Engineer: Which surface of the target does this nanobody cover? The target is 2-amino-4-hydroxy-6-hydroxymethyldihydropteridine pyrophosphokinase, a folate-pathway enzyme, from Betaproteobacteria.

Target sequence: MPAHLNTAWIGLGANLPSEAGHPADTLRAALQQLGTLPGITLQAASGLYDSAPVDSSGPWYCNQVVRAGTSLDAPALLAALQGIEQAFGRQRPYRNAPRTLDLDVLLFNDEVRTDTQLTLPHPRLHERLFVLMPLAEIDAALPVPGLGTVAALLERLQATAHGQDCRRMAG

Starting nanobody: QVQLQESGGGLVQAGGSLRLSCKASGITISDFLMTWYRQAPGKERELVALINGDITAGTVDSVKGRFTISRDNVQNTVYLEMNNLKPEDTAVYYCNARDFITLKNYWGQGTQVTVSS

In silico complex, binder last:
């Protein structure tokens, strides 16, 4: 029987309606698709978070982080995630419209990658409350290569994160 | 009508190499998640490799460094380069195309790979 040898942390975000409904419904649909892929097992999921858009005035995001076990290597996981994004992104009415769904590989085992197409740890992980808050909910003690624990990163960001607004959604 | 046709399988000695091809018709492979799976006798079908977009590709760990997936958009064909083959790689290899919009999966008929010790 295949065994999952790898652990990945995946960030999910949505801020536009989709055919699945509201942004929270979009995240639920994305998780279902991810869970149907062979070689991927969802292990933990944070609650949902509302976050104000960074660098724009658009609608607020619904964000979530999940931990998955996988037999895929990091590039194969990225390929699968991009395919899921394409399914939700193709519901956009014009080219360059804001995306309905964003899926990011935040961490993959303790890997450090500097490729422009897959940088690990995710280069903005330590700068975003909407990443660190849900990640800390499920794995606060997790060491992030070169950066410290998730808990320590969150504490530092909260002390300096003027203009970021992120809160756990009820329910 | 979507068709995926695998070819390139056969009998090879351990340590050898094979290149599998999956020629597609009725779809444009660049719009799909293209995947190789394999199924050994008495076992469940398992993922081997995935490719999406021009350069995003990867494998499962068990074949990392030995297998490489690629595509040729002009020939509408996906390839699996298999090197340093082991008896454990013996299986029927299937090509799959997943439509991210309709969520449909399309499967080829498979090609047999047999690796002798």
């Amino acid at each position: 029987m295949p065994a999952h040898l790898n652990t990945a942390w995946i960030g999910l975000g949505a801020n536009l309606p989709s055919e699945a409904g509201h942004p929270a419904d979009t995240l639920r649909a994305a998780l279902q698709q991810l869970g149907t892929l062979p070689g991927i097992t969802l292990q933990a999921a944070s609650g949902l978070y509302d976050s104000a858009p960074v660098d724009s005035s658009g609608p607020w995001y619904c964000n979530q982080v999940v931990r998955a076990g996988t037999s895929l290597d990091a590039p194969a996981l990225l390929a699968a995630l991009q395919g899921i994004e394409q399914a939700f992104g193709r519901q956009r009415p014009y080219r360059n419209a804001p995306r309905t769904l964003d899926l990011d590989v935040l961490l993959f085992n303790d890997e450090v990658r500097t490729d422009t197409q897959l940088t690990l740890p995710h280069p903005r992980l330590h700068e975003r409350l909407f990443v660190l808050m849900p990640l800390a909910e499920i794995d606060a003690a997790l060491p992030v290569p070169g950066l410290g624990t998730v808990a320590a990163l969150l504490e530092r960001l909260q002390a300096t994160a003027h203009g970021q607004d992120c809160r756990r959604m009820a329910g | 009508q979507v068709q995926l046709q695998e070819s390139g399988g056969g009998l090879v000695q351990a340590g050898g190499s094979l290149r599998l091809s999956c020629k597609a018709s009725g779809i444009t492979i660049s719009d799909f998640l293209m995947t190789w799976y394999r199924q050994a006798p008495g076992k469940e079908r398992e993922l081997v490799a995935l490719i999406n977009g021009d350069i995003t590709a990867g494998t499962v760990d068990s074949v990392k460094g030995r297998f490489t997936i690629s595509r040729d958009n002009v020939q509408n064909t996906v390839y699996l380069e298999m090197n340093n083959l082991k008896p454990e790689d013996t299986a029927v290899y299937y090509c799959n195309a997943r439509d991210f919009i309709t969520l449909k999966n399309y499967w080829g008929q498979g090609t047999q790979v047999t690796v002798s010790s």

Analyst: It covers a helical face and the loops beside it. One target helix runs from Pro75 to Gln91, with small residues such as Ala76, Ala79 and Gly83 along it. Another carries Gln33 and Thr36 and leads into a loop at Leu37 and Pro38. The nanobody's CDR2 lies over the start of the first helix, CDR3 reaches both helices, and the framework meets the target's Pro38, Ser71 and Leu72. Numbering is sequential along each chain, with no antibody scheme. All structures and binding effects here are predictions, and none of these binders has been made or tested.

Engineer: What does F100W do in CDR3?

Analyst: It ranks lower than the starting design. The binder's Phe100 rests against the target's Gly83, Ile84 and Ala87, and with tryptophan the complex can't be modelled reliably. Glycine and alanine leave a shallow hollow on a helix, which may hold a phenyl ring but not the wider indole.

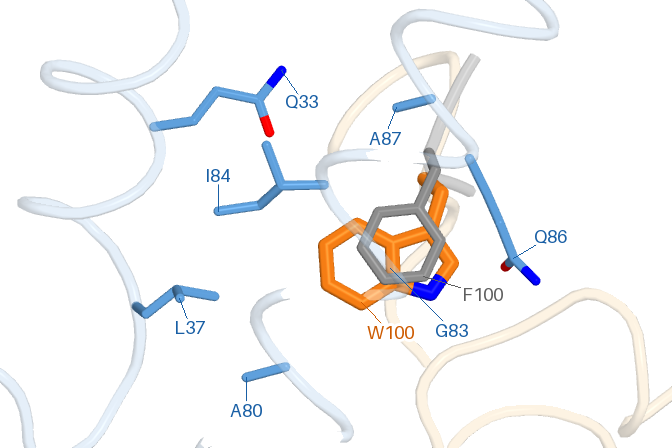
F100W near target Gly83, Ile84 and Ala87, with the old side chain in gray, the new one in orange and target residues in blue. These views use one predicted model apiece and draw its polar contacts as dashes; some don't hold up in repeat predictions, and the text doesn't count them.

Engineer: How about T56Y, in CDR2?

Analyst: That is a predicted loss. The binder's Thr56 touches the target's Leu78 and Ala79 and hydrogen-bonds to its Gln82. The tyrosine design has no dependable placement, so I can't describe new contacts. Threonine offers a methyl and a hydroxyl close to the backbone, and a long aromatic side chain probably can't reproduce that compact fit.

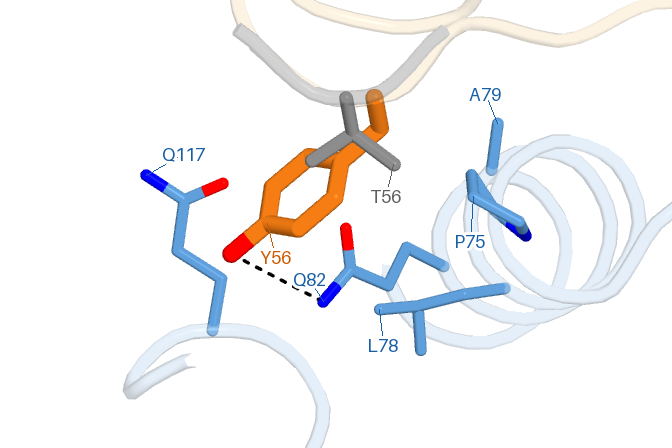
T56Y beside target Leu78, Ala79 and Gln82.

Engineer: And T59I, further along CDR2?

Analyst: The design ranks lower. The binder's Thr59 uses its backbone to hydrogen-bond with the target's Asp73, and with isoleucine the binding arrangement becomes uncertain. Isoleucine has the same backbone groups, so those bonds alone don't explain it. Possibly a larger, wholly nonpolar side chain sits poorly next to the aspartate.

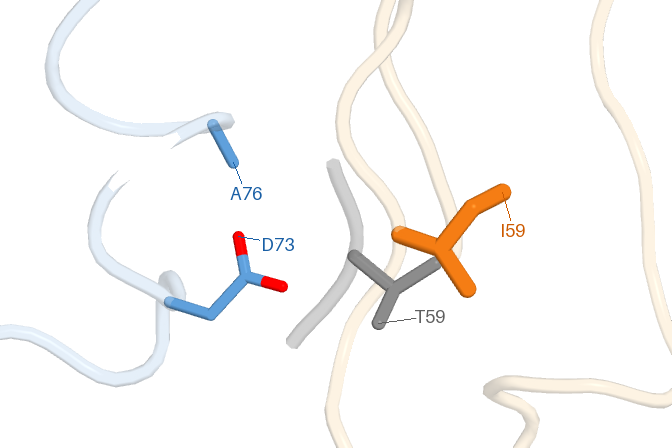
T59I with target Asp73 and Ala76.

Engineer: What comes of I55H, also in CDR2?

Analyst: A predicted gain, so this design becomes the parent for the edits that follow. The binder's Ile55 only grazes the target's Gln117, and His55 makes no lasting contact. The contacts don't account for the gain. A more polar residue may simply suit a position that the target leaves mostly uncovered.

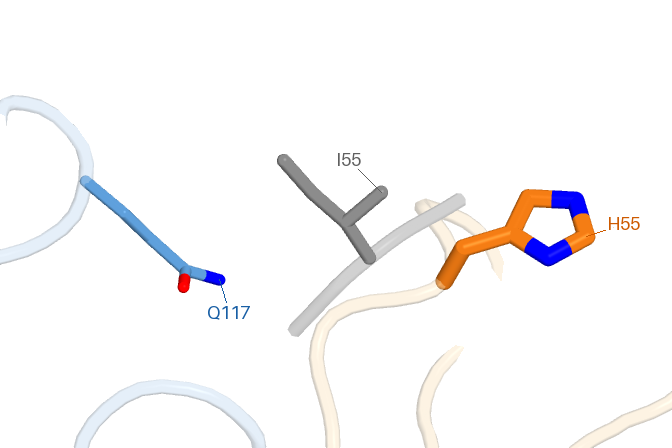
I55H near target Gln117.

Engineer: Where does N52F land, in the same loop?

Analyst: Level with the parent, which stays as it is. The binder's Asn52 touches the target's Ala79 and hydrogen-bonds to that residue's backbone and to Gln82. Phenylalanine gives up those bonds and spreads over the target's Ala79, Gln82, Gly83 and Gln86. The binder's Leu33 also reaches target Pro38, while its Asp54 loses a hydrogen bond to target Gln86. Broader packing seems to roughly offset the lost polar contacts.

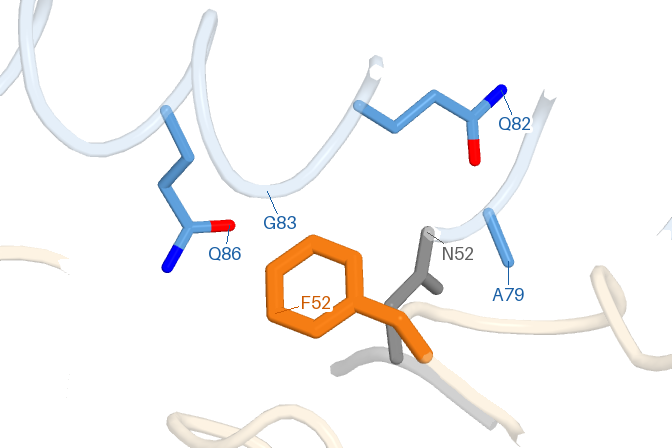
N52F against target Ala79, Gln82, Gly83 and Gln86.

Engineer: R98E reverses a charge in CDR3. What is the outcome?

Analyst: It gives a predicted loss. The binder's Arg98 lies against the target's Thr36 and hydrogen-bonds to it, whereas Glu98 hardly reaches it. Glutamate is shorter and can't donate a hydrogen bond when charged. No salt bridge is seen here, so reach and bonding may matter more than the sign of the charge.

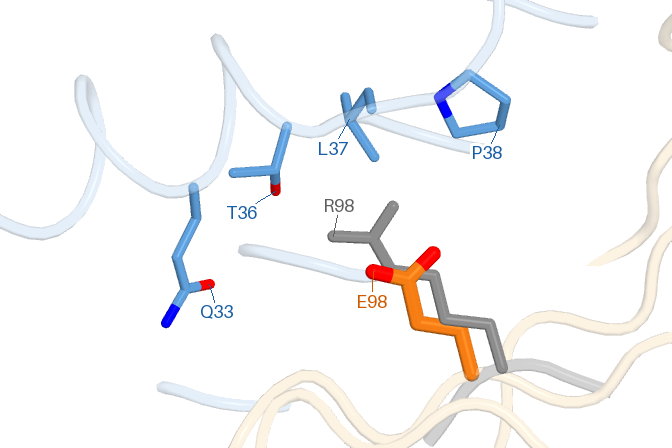
R98E near target Gln33, Thr36 and Leu37.

Engineer: What happens with G58D in CDR2?

Analyst: It ranks far lower. The binder's Gly58 just brushes the target's Asp73, Pro75 and Ala76, and the aspartate design yields no trustworthy complex. Light contact from a glycine needn't mean spare room. An added side chain could collide with the start of the helix, and this one would also bring a negative charge near the target's Asp73.

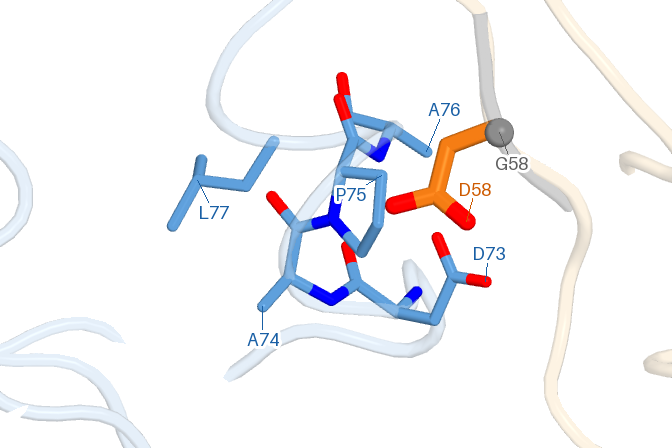
G58D laid onto the parent's pose, near target Asp73, Pro75 and Ala76.

Engineer: And L50Y, at the start of CDR2?

Analyst: The predicted loss is large. The binder's Leu50 nestles against the target's Leu72, Ala76 and Ala79, an entirely nonpolar patch. With tyrosine, the nanobody's position on the target is unresolved. I infer that the rigid ring is too long for the space, and that its hydroxyl would struggle to find a partner.

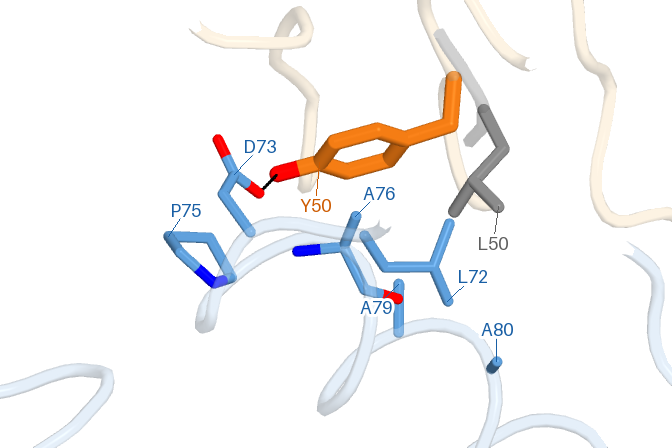
L50Y with target Leu72, Ala76 and Ala79.

Engineer: How does N52T compare with the parent?

Analyst: Far lower in rank, and without a credible model of the complex. The amide of the binder's Asn52 bonds to the target's Ala79 backbone and Gln82. Threonine is polar too, but it is shorter and branches near the backbone. It may fall short of those partners while offering none of the broad packing that phenylalanine supplies.

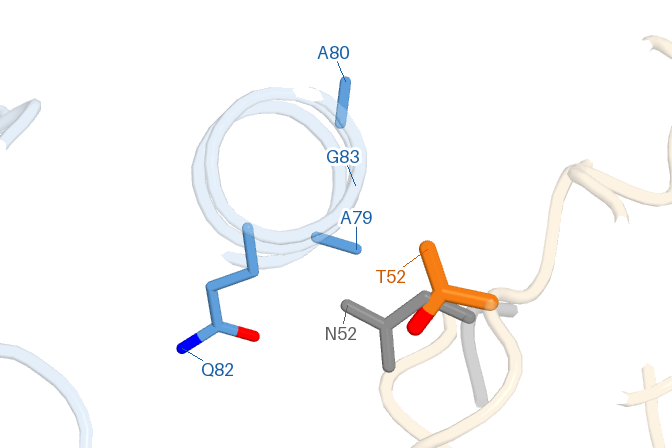
N52T near target Ala79 and Gln82.

Engineer: What about D54Q, in CDR2?

Analyst: It ranks higher and is carried forward, so the parent now has I55H and D54Q. The binder's Asp54 hydrogen-bonds to the target's Gln86, while Gln54 leans against the target's Gln82. A longer, neutral side chain may settle onto the helix more easily, since covering an amide costs less than stripping water from a carboxylate. Giving up a hydrogen bond can evidently be worthwhile.

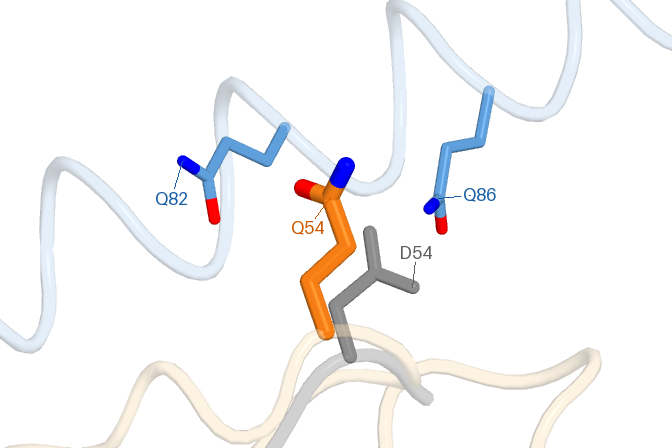
D54Q with target Gln82 and Gln86.

Engineer: Does D31N in CDR1 change anything?

Analyst: The ranking is essentially unchanged, and the edit isn't kept. The binder's Asp31 only skims the target's Arg90, and so does Asn31. A firm salt bridge should be sensitive to losing its acid, so this pair probably contributes little.

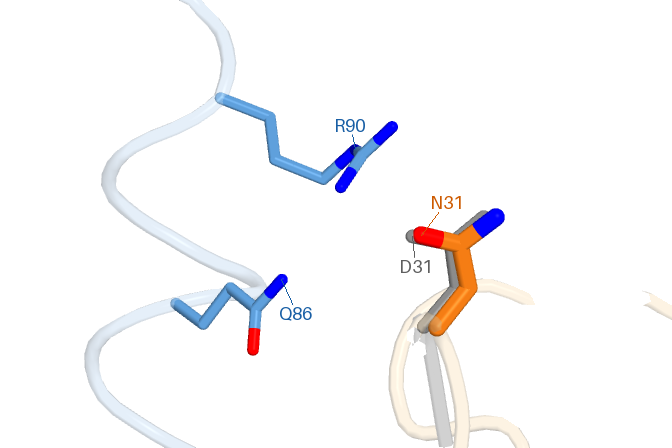
D31N near target Gln86 and Arg90.

Engineer: What does N52F do on this parent, with Gln54 in place?

Analyst: Here it is a predicted loss. As before, the ring replaces the hydrogen bonds of the binder's Asn52 with packing across the target's Ala79, Gln82, Gly83 and Gln86. Now, though, the binder's Gln54 loses its contact with target Gln82. The binder's Leu33 also leaves target Ala80, and its Thr56 loses a hydrogen bond to target Gln117. Phe52 and Gln54 may compete for the same stretch of helix, which would explain why a once-neutral edit has a cost.

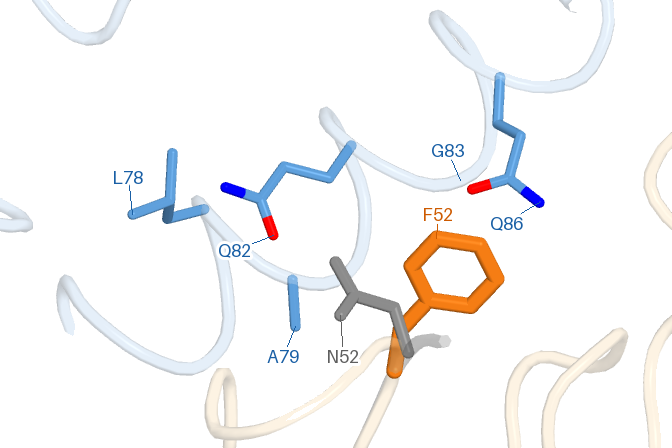
N52F on the Gln54 parent, with target Ala79, Gln82, Gly83 and Gln86.

Engineer: How does R98Y fare in CDR3?

Analyst: It ties with the parent, which is retained. In this parent the binder's Arg98 hydrogen-bonds to the side chain and backbone of target Thr36 and touches target Leu37. Tyr98 keeps the Leu37 contact and bonds to the target's Gln33 instead. Meanwhile, the binder's Leu33 slips off target Ala80 and its Phe100 off target Leu37. Considering glutamate as well, the position seems to need a long side chain that can donate a hydrogen bond, with or without a positive charge.

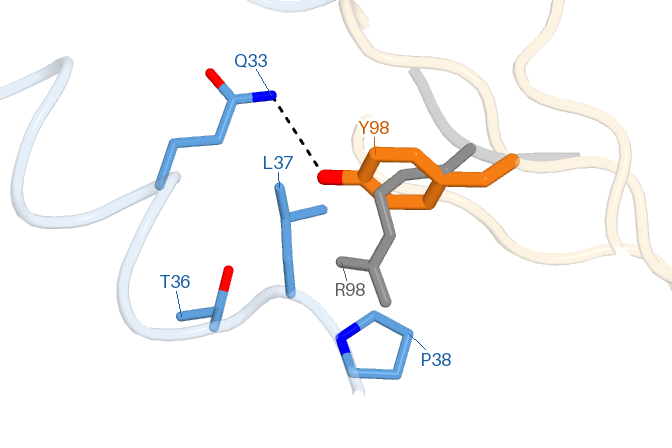
R98Y with target Gln33, Thr36 and Leu37.

Engineer: And S30D, in CDR1?

Analyst: No appreciable predicted change, so the parent stands. Neither serine nor aspartate at binder position 30 engages the target consistently. Contacts from the binder's Leu33 to target Ala80 and from its Phe100 to target Leu37 drop out here too. Both come and go with little effect on rank, which suggests they are marginal.

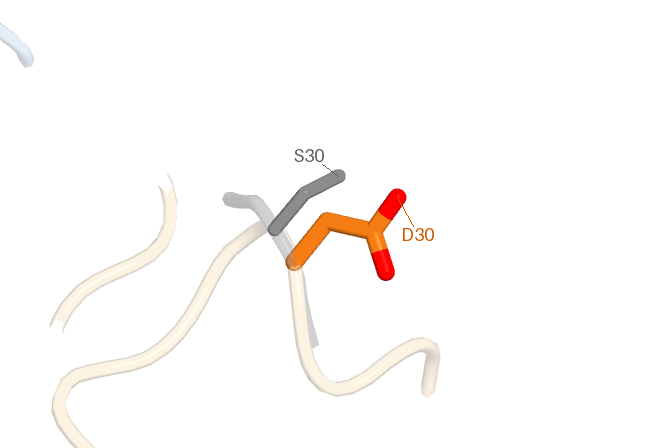
S30D, with no target residue close enough to be drawn.

Engineer: What is the result of D99L in CDR3?

Analyst: A large predicted gain, and the edit joins the parent. The binder's Asp99 makes only glancing contact with the target's Arg90, and Leu99 has no persistent contact at all. The differences appear elsewhere. The binder's Gln54 gains a hydrogen bond to target Gln82, its Lys64 meets target Asp73, and its Ile101 backbone bonds to target Gln33, though its Leu33 leaves target Ala80. Leucine may favor a CDR3 shape that seats the whole nanobody better, but its own contacts can't establish that.

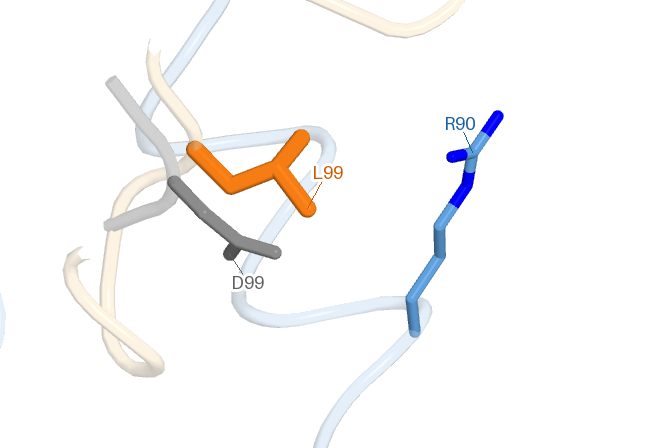
D99L near target Arg90.

Engineer: Back in CDR2, what about N52Y?

Analyst: That design ranks far below the parent. Tyr52 covers the target's Ala79, Gln82, Gly83 and Gln86, as phenylalanine does, and likewise lacks the asparagine's hydrogen bonds. The binder's Leu33 gains contact with target Pro38 and its Arg98 with target Thr36. However, its Tyr37 leaves target Pro38, its Leu50 leaves target Ala79, and its Gln54 stops bonding to target Gln82. The ring appears to unsettle the surrounding interface. Since the parent differs from those used for phenylalanine, I can't blame the extra hydroxyl alone.

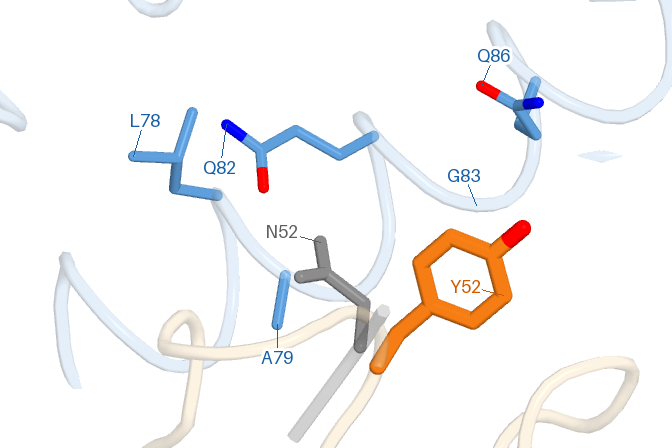
N52Y against target Ala79, Gln82, Gly83 and Gln86.

Engineer: And T56Q in that loop?

Analyst: The prediction is a loss. The binder's Gln56 keeps threonine's hydrogen bond to target Gln82 and its contact with target Ala79, but trades packing against Leu78 for packing against Gln82. The binder's Gln54 picks up target Gln86, and its Phe100 picks up target Ala87. Against that, its Asn52 loses the bond to Gln82, its Leu50 leaves Ala79, and its Tyr37 leaves target Pro38. As with tyrosine, a longer side chain seems to fit less well than compact threonine, perhaps by crowding its neighbors.

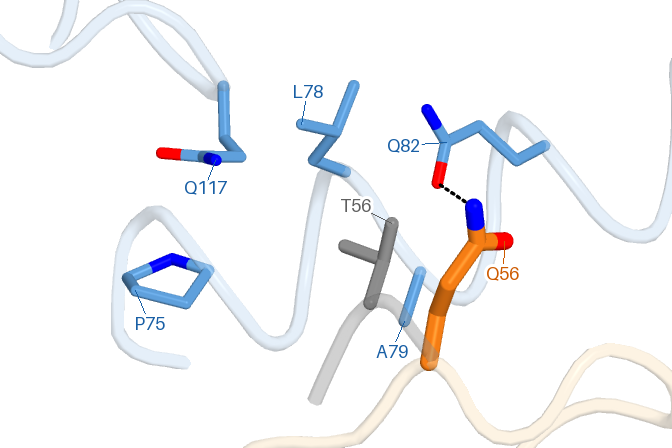
T56Q beside target Leu78, Ala79 and Gln82.

Engineer: Which design is best overall?

Analyst: The one combining D54Q, I55H and D99L. It ranks far higher than the start, and its interface is predicted with confidence.

Final nanobody: QVQLQESGGGLVQAGGSLRLSCKASGITISDFLMTWYRQAPGKERELVALINGQHTAGTVDSVKGRFTISRDNVQNTVYLEMNNLKPEDTAVYYCNARLFITLKNYWGQGTQVTVSS

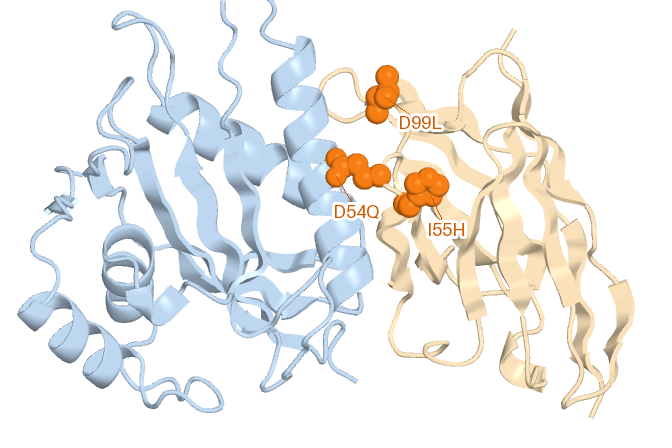
The final complex, with the target in pale blue, the binder in pale orange and the side chains that differ from the start as orange spheres.

Engineer: So what does this target want from a binder?

Analyst: The predictions favor a close fit along its helical face. On the binder, that means aliphatic Leu50 over the target's Leu72, Ala76 and Ala79, and Phe100 against its Gly83 and Ile84. Binder Asn52, Gln54 and Thr56 supply neutral hydrogen-bonding groups around target Gln82. Gly58 leaves room beside the helix, and Thr59 bonds to target Asp73. Position 98 suits a long donor, either arginine or tyrosine. Binder Tyr37, Leu47, Val60, Asp61, Lys64 and Ile101 also contribute contacts, though no edit probes them.

The predicted gains come from positions around that core: a neutral amide at 54, and histidine at 55 and leucine at 99, both without steady target contact. Charge edits at binder positions 30 and 31 matter little. The predictions argue against larger side chains at 50, 56, 59 and 100, acids at 58 and 98, and threonine at 52, or an aromatic ring there once Gln54 is present.